# Varying a minibinder against a glyoxalase-family protein

The target was a glyoxalase/fosfomycin resistance/dioxygenase domain-containing protein.

Target sequence: MERTLMQVYVKGSAEAVELYQKAFNTTLGYNVVHEDGTFYHSELNVYGQIISVAERTDDADSITGNTMQFCLQFSKEETDLLKKAYDILTDNAKILFPLGPCDYTTHLADLIDKFGVRWCLFVG

Starting binder sequence: SFYDSLTPTQRRLLEQVFWAFEYQLNRAFRRAEREGPAQLEESLERVFRAFRKNMENWLEAVAEDRRRAQ

Computed backbone of the complex, before any changes:
């Protein structure tokens, strides 16, 4: 095993990388750019998990299925980090569960961001 | 050899630099075929600039890995 990455393919990879840097308090790592500034490959260290963002080059619309999501578990002391990530990720997003309490946590959010990537954020 | 000293990850990352370059070259020539060559020189200049930047990034990544291993 050399390493693992969570790979996402999006339309608008330059914007997605900027959004995720802000949402997750991280910076762009290793990357390979296209001549137009979109990414053939990029790496963001999201709390110890590498998420790779790459540009979709076909003309098809993005499809979000119902079987996968990135799940970020914050400690109770990190609730402000969760709130920041939520506020940034919700820009033109589809909100599946708005940030709020549920049976097992004081803070849960579930959303599909503007690029079609699904996120679950909770404290616990 | 230099290539023999690369890890599988370093080799994969280098492959991405060449794949992006080939993709962008092909895209520039496909556009010239559809629309004529008016923008071809400028497009190729951007493709070569990106390739150089990507190669420099890859070289720095290899150098950083070697420093961490020491």
């Amino acid at each position: 095993m050399e390493r693992t990455l969570m790979q996402v393919y999006v339309k608008g990879s330059a914007e997605a990388v900027e959004l995720y840097q802000k949402a997750f308090n991280t910076t762009l790592g290793y990357n390979v750019v296209h001549e137009d500034g979109t990414f053939y490959h990029s790496e963001l260290n999201v709390y110890g998990q590498i998420i790779s963002v790459a540009e979709r080059t076909d003309d098809a619309d993005s499809i979000t299925g119902n079987t996968m999501q990135f799940c970020l578990q914050f400690s109770k002391e990190e609730t402000d980090l969760l709130k920041k990530a939520y506020d940034i990720l919700t820009d033109n997003a589809k909100i599946l569960f708005p940030l709020g309490p549920c049976d097992y946590t004081t803070h849960l959010a579930d959303l599909i961001d503007k690029f079609g990537v699904r996120w679950c954020l909770f404290v616990g | 050899s230099f290539y023999d000293s690369l890890t599988p990850t370093q080799r994969r990352l280098l492959e991405q630099v060449f794949w992006a370059f080939e993709y962008q070259l092909n895209r520039a020539f496909r556009r010239a075929e559809r629309e004529g060559p008016a923008q071809l020189e400028e497009s190729l200049e951007r493709v070569f600039r990106a390739f150089r930047k990507n190669m420099e990034n890859w070289l720095e990544a290899v150098a950083e890995d070697r420093r961490r291993a020491q």

All structures and outcomes described here were computed, and none was measured in an experiment.

## Trial 1: L13Y

L13Y was predicted to be tolerated but brought no gain, so the starting design remained the parent sequence. In the binder's first helix, L13 had rested against target Y30 and made a backbone hydrogen bond to it. Tyrosine kept both contacts and added packing and hydrogen bonds with target R3 and E43, while binder T9 lost touch with R3. The new polar bonds may only have repaid the cost of displacing water.

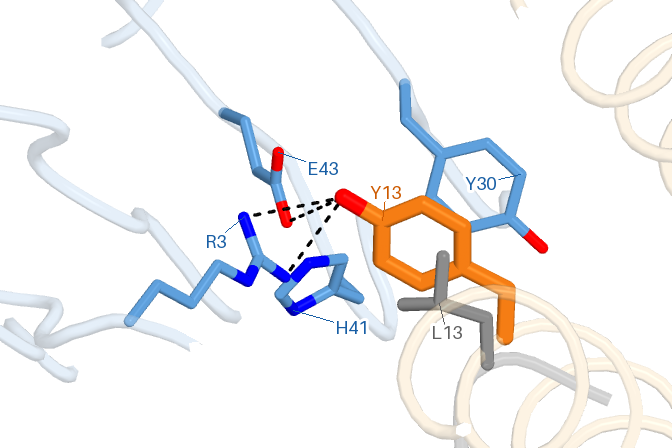
L13Y beside target R3, Y30, H41 and E43, with the old side chain in gray, the new one in orange and target residues in blue. Each close-up shows one of several predicted models, with close polar atoms joined by dashes; a bond that most other predictions lack is treated as absent in the text.

## Trial 2: V17E+N57Q

V17E+N57Q gave a much poorer predicted binder and was dropped. Binder V17 had grazed target Y30 and V32, while N57, in the second helix, had lain just within reach of target Y30 and N31. The variant could not be placed reliably on the target. A charge beside that largely nonpolar patch may have been costly, although the two changes were not separated.

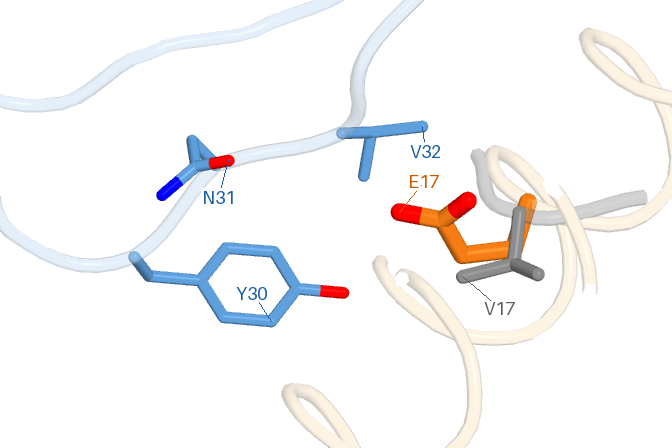
V17E near target Y30, N31 and V32, with the variant laid onto the earlier design's pose.

## Trial 3: V17K+W58K

V17K+W58K was predicted to be severely damaging, and the parent sequence stood. Binder W58, in the second helix, had packed against target Y30, with binder V17 at the edge of the same patch. With lysines in their place, no dependable binding arrangement emerged. Two flexible, charged side chains were probably poor substitutes for hydrophobic cover around the tyrosine ring.

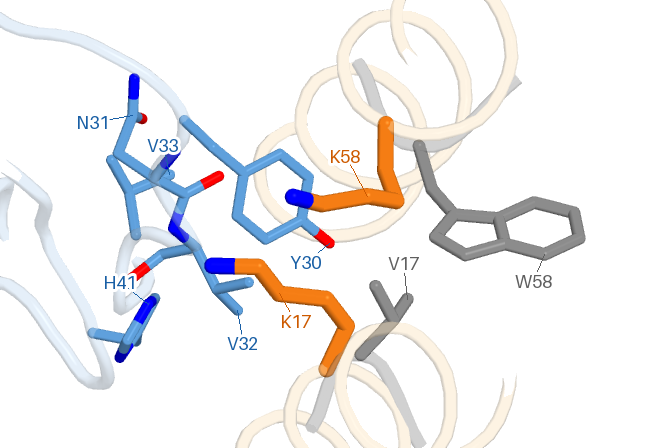
V17K+W58K superimposed on the earlier design's pose, near target Y30, V32 and H41.

## Trial 4: A20I+K53M

The A20I+K53M variant was a poorer predicted binder and was set aside. A20 in the first helix had sat against target Y40, and K53 in the second had brushed target V33. Isoleucine added bulk and methionine removed a charge, but the modelled complex was too uncertain to show which mattered.

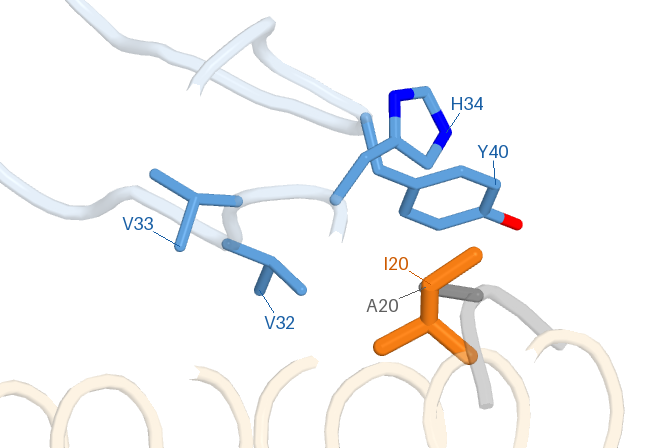
A20I beside target V32, V33, H34 and Y40.

## Trial 5: Q24G

Q24G was predicted to be advantageous and entered the parent sequence. Q24, in the first helix, had pressed against target H34 and E35, whereas glycine hardly reached E35. The salt bridge to target E35 passed from binder R46 to R27, and binder N54 gained packing against target V33. Removing the side chain may have let the helices settle more comfortably around the target's E35 loop, outweighing glycine's usual cost to a helix.

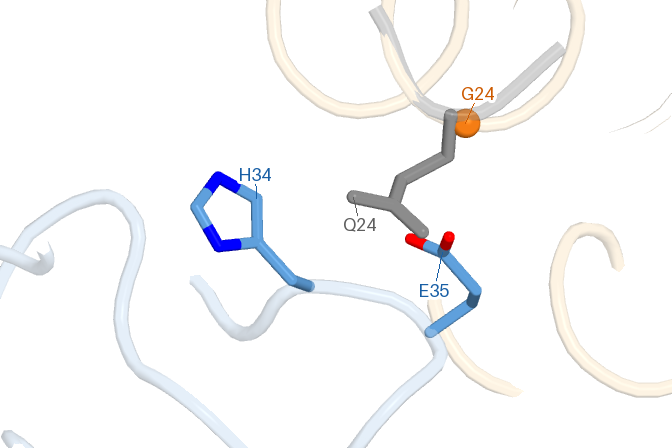
Q24G next to target H34 and E35.

## Trial 6: V17K+N54H

With V17K+N54H, the design became a far poorer predicted binder, and neither change was kept. N54, in the second helix, had packed against target V32 and hydrogen-bonded to the backbone of V33. The variant had no trustworthy pose. Histidine may have fitted that bond badly, and lysine again put a charge where binder V17 had skimmed target Y30 and V32.

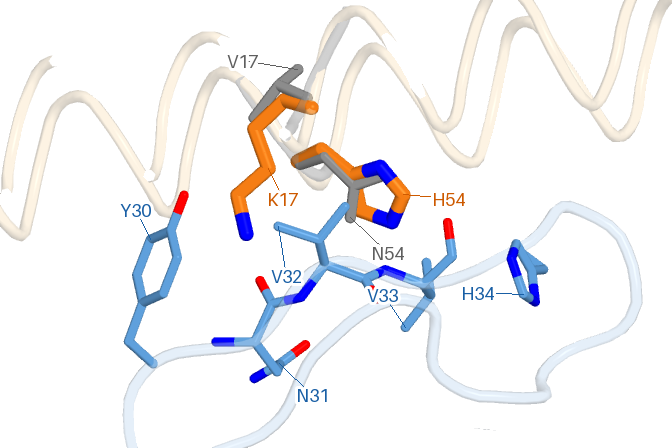
V17K+N54H overlaid on the earlier design's pose, alongside target Y30 through H34.

## Trial 7: A20L

A20L alone was predicted to be damaging, so alanine stayed. Leucine retained alanine's contact with target Y40 and also reached V32. Binder K53 gained packing against target V33, and binder N57 formed hydrogen bonds to target N31. However, binder P8, Q16 and Y23 lost their packing against target E2, H41 and H34, respectively. The larger side chain may have tilted the binder toward its second helix at the expense of the first.

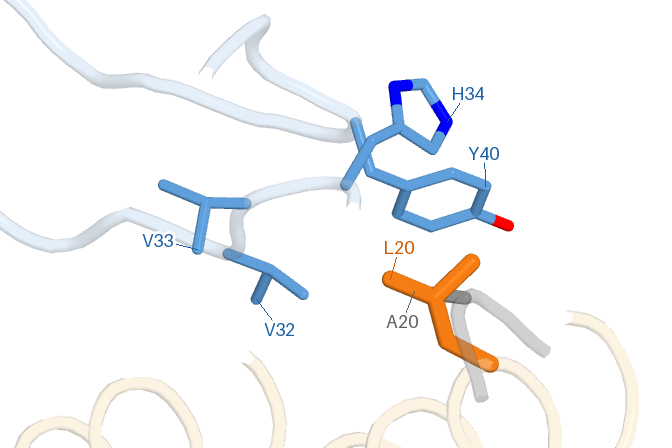
A20L among target V32, V33, H34 and Y40.

## Trial 8: L13D+A20I

L13D+A20I left predicted binding about the same and was not adopted. Aspartate lay against target Y30 as leucine had, while isoleucine extended position 20's contacts from target Y40 to V32 and H34. The second helix again gained contacts through K53 and N57, as P8, Q16 and Y23 in the first each gave up packing. Extra bulk at position 20 could evidently be accommodated in this pairing, perhaps because gains and losses balanced.

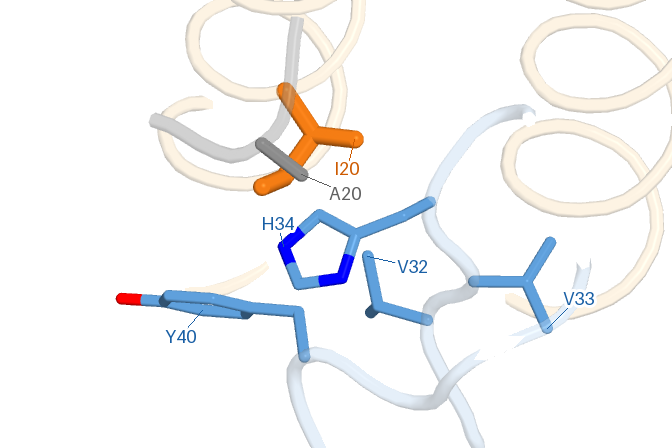
A20I with target V32, V33, H34 and Y40 around it.

## Trial 9: V47I

V47I was predicted to be neutral, and the parent sequence kept valine. Both side chains packed from the second helix against target E35, although nearby binder A50 lost its contact with that residue. The extra carbon apparently found nothing useful to cover on this charged loop.

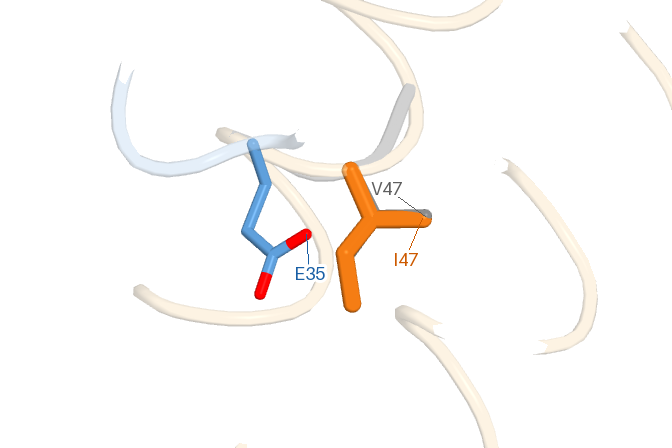
V47I beside target E35.

## Trial 10: Q16F

Q16F produced a poorer predicted binder and was discarded. Q16, in the first helix, had lain against target Y40 and H41. Phenylalanine kept both contacts and added V32, so the contacts alone did not explain the decline. A rigid ring may have been an awkward fit for the space.

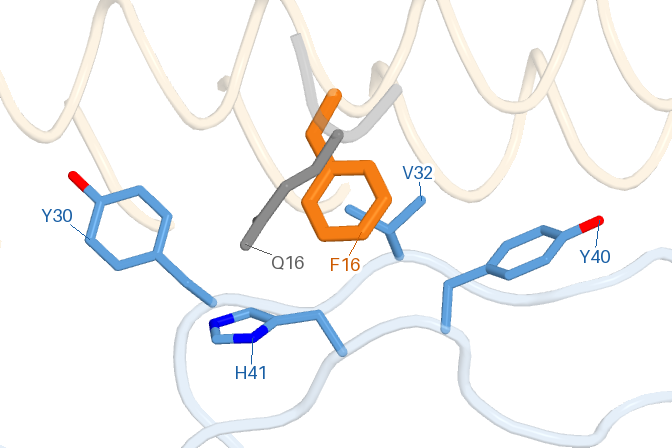
Q16F among target Y30, V32, Y40 and H41.

## Trial 11: L13Q+K53R

L13Q+K53R made a better predicted binder, and both changes were carried forward. Glutamine preserved the packing against target Y30 and showed a backbone hydrogen bond to it, as leucine had in the starting design. Where K53 had only brushed target V33, arginine packed against it and hydrogen-bonded to target N31, although binder N54 lost its own packing against V33. Arginine's long reach and broad polar tip plausibly suited this strand, but neither change was tested alone.

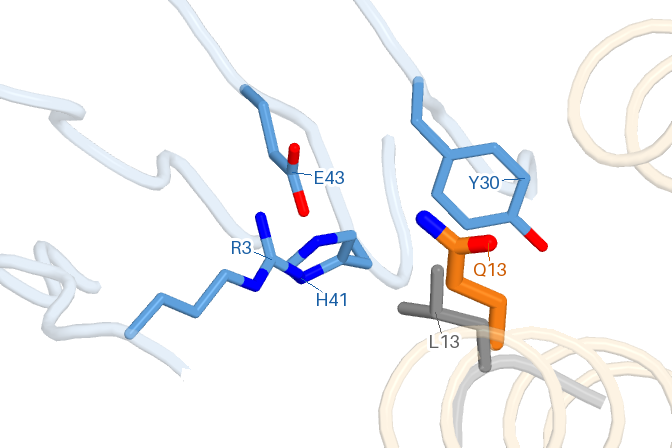
L13Q near target R3, Y30, H41 and E43.

## Trial 12: N54I

N54I was predicted to be highly damaging, and asparagine was retained. Isoleucine packed against target V32 and V33, but its side chain could not replace asparagine's hydrogen bond to the V33 backbone. Neighbouring binder R53 also lost its hold on target N31 and V33. Covering a strand's backbone without supplying a polar partner is generally costly, which likely contributed here.

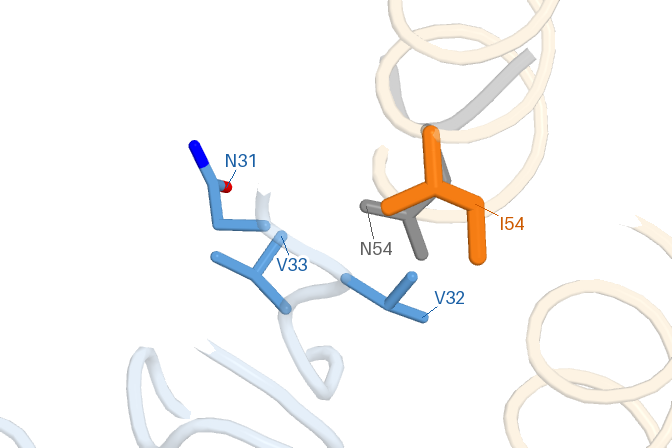
N54I against target N31, V32 and V33.

## Trial 13: Q16L

Q16L yielded a better predicted binder, which became the parent sequence. Leucine touched the same target residues as glutamine, Y40 and H41, and binder Y23 gained a hydrogen bond to target T57. Taken with Q16F, this suggested that the two target rings favored a nonpolar partner of moderate size, with shape mattering as well as hydrophobicity.

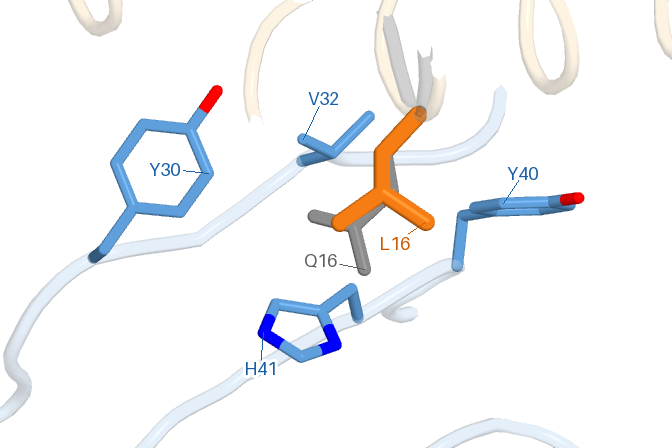
Q16L among target Y30, V32, Y40 and H41.

## Trial 14: R53D+N54Q

The R53D+N54Q pair was predicted to be very damaging and went no further. Binder R53 and N54 had hydrogen-bonded to target N31 and the V33 backbone, respectively, but the variant had no reliably modelled position. Aspartate shortened one side chain and reversed its charge, while glutamine moved the other's amide one carbon outward. Either could have upset the fit along the strand.

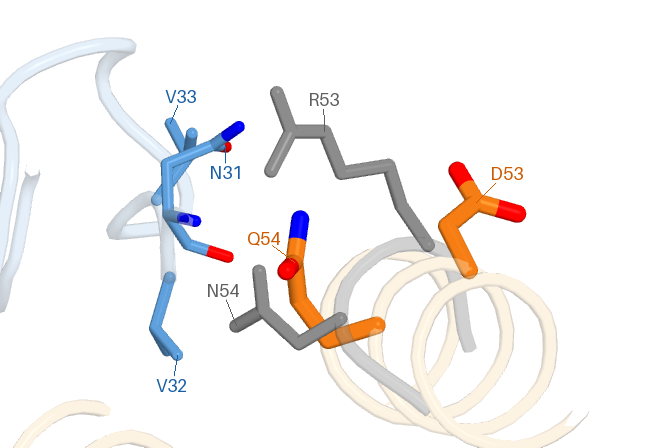
R53D+N54Q alongside target N31, V32 and V33.

## Trial 15: R31K+R34K

R31K+R34K was predicted to be tolerated without benefit, leaving the parent sequence unchanged. These positions, late in the binder's first helix, made no lasting contact with the target as either arginine or lysine. Swaps that preserved charge away from the interface presumably had little to disturb.

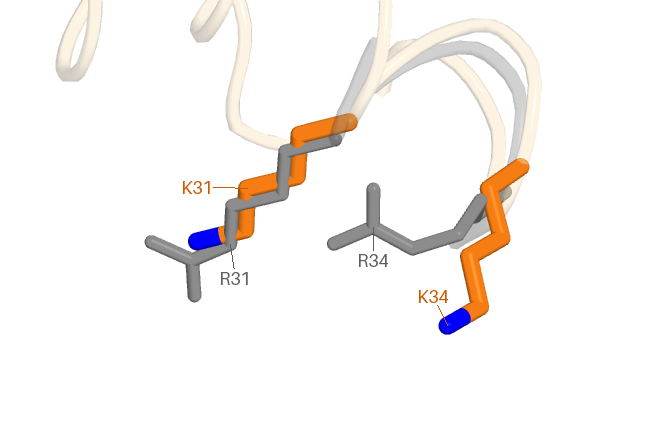
R31K+R34K on the binder, with no target residue close enough to be drawn.

## Trial 16: A20I+Y23F

A20I+Y23F resulted in a much poorer predicted binder and was rejected. Y23, in the first helix, had packed against target H34 and T57 and hydrogen-bonded to T57. Phenylalanine, lacking the hydroxyl, held no steady contact. Isoleucine touched target H34 as well as Y40, but binder P8, L16 and W19 came away from target E2, H41 and Y40, respectively. Added bulk and a lost polar anchor may together have unseated the helix.

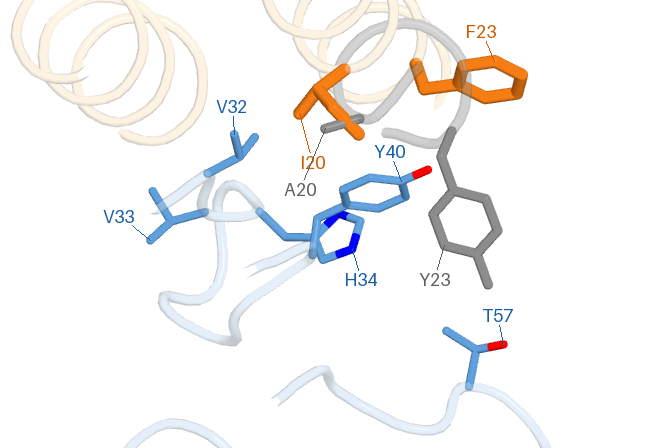
A20I+Y23F near target V32, H34, Y40 and T57.

## Trial 17: W19V+A20L

W19V+A20L was predicted to be strongly damaging, so the parent sequence was retained. Binder W19 and A20 had both met target Y40. Leucine still did, but valine was apparently too short. Binder Q13 lost its backbone hydrogen bond to target Y30, and binder P8 and L16 lost packing against target E2 and H41. Since A20L had been unfavorable alone, the decline could not be assigned solely to losing tryptophan.

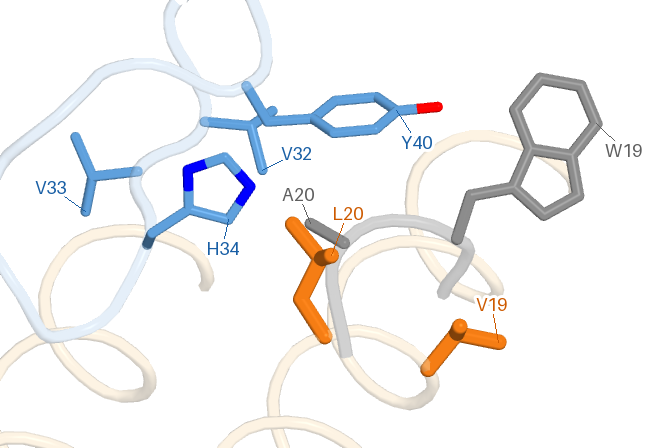
W19V+A20L beside target V32, V33, H34 and Y40.

## Trial 18: R12W+W19D

R12W+W19D was predicted to be advantageous, and both first-helix changes were kept. R12 had made no stable contact, whereas tryptophan packed against target H41. At position 19, aspartate maintained the packing against target Y40 and added a hydrogen bond to it. An aromatic face suits a histidine ring, and a carboxylate can accept a bond from a tyrosine hydroxyl, so either change or both may have helped.

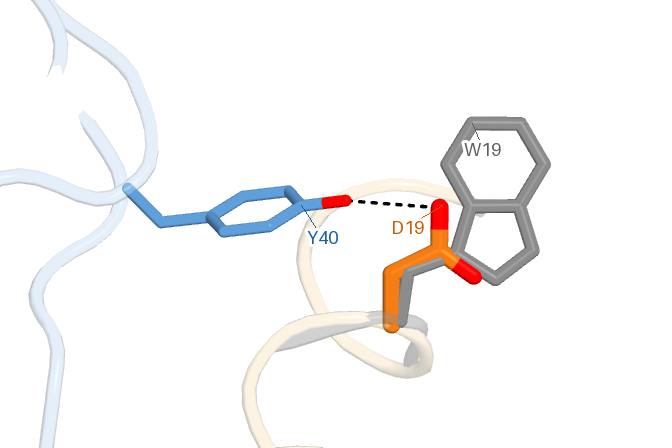
W19D next to target Y40.

## The final design

The best design combined R12W+L13Q+Q16L+W19D+Q24G+K53R and was a far better predicted binder than the start.

Final binder sequence: SFYDSLTPTQRWQLELVFDAFEYGLNRAFRRAEREGPAQLEESLERVFRAFRRNMENWLEAVAEDRRRAQ

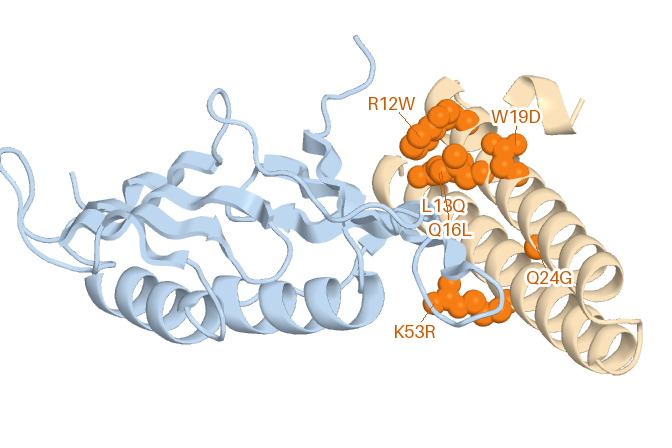
The whole final complex, with the target in pale blue, the binder in pale orange and side chains that differ from the start as orange spheres.

## What this target wants from a binder

On the binder's first helix, the predictions favored a close fit around target Y40 and H41: leucine at 16, a small alanine at 20, and tryptophan at 12 paired with aspartate at 19. Near the target's loops, they favored glycine over glutamine at 24, with binder Y23 hydrogen-bonding to target T57 and binder R27 forming a salt bridge to target E35. Position 13 accepted varied side chains against target Y30.

On the second helix, the predictions favored polar partners for the target strand from Y30 to V33. The clearest case was asparagine at 54, bonded to the target's backbone. Arginine at 53, which arrived together with glutamine at 13, reached target N31, while binder W58 and A61 covered target Y30.

The predictions argued against replacing binder N54 or placing phenylalanine at 16, and larger residues at 20 never gave an improvement. Charges at 17 or 58 and loss of the hydroxyl at 23 also looked risky, although each was tested only alongside another change. Overall, they favored side chains of suitable size and hydrogen-bonding geometry over ones that merely touched more of the target.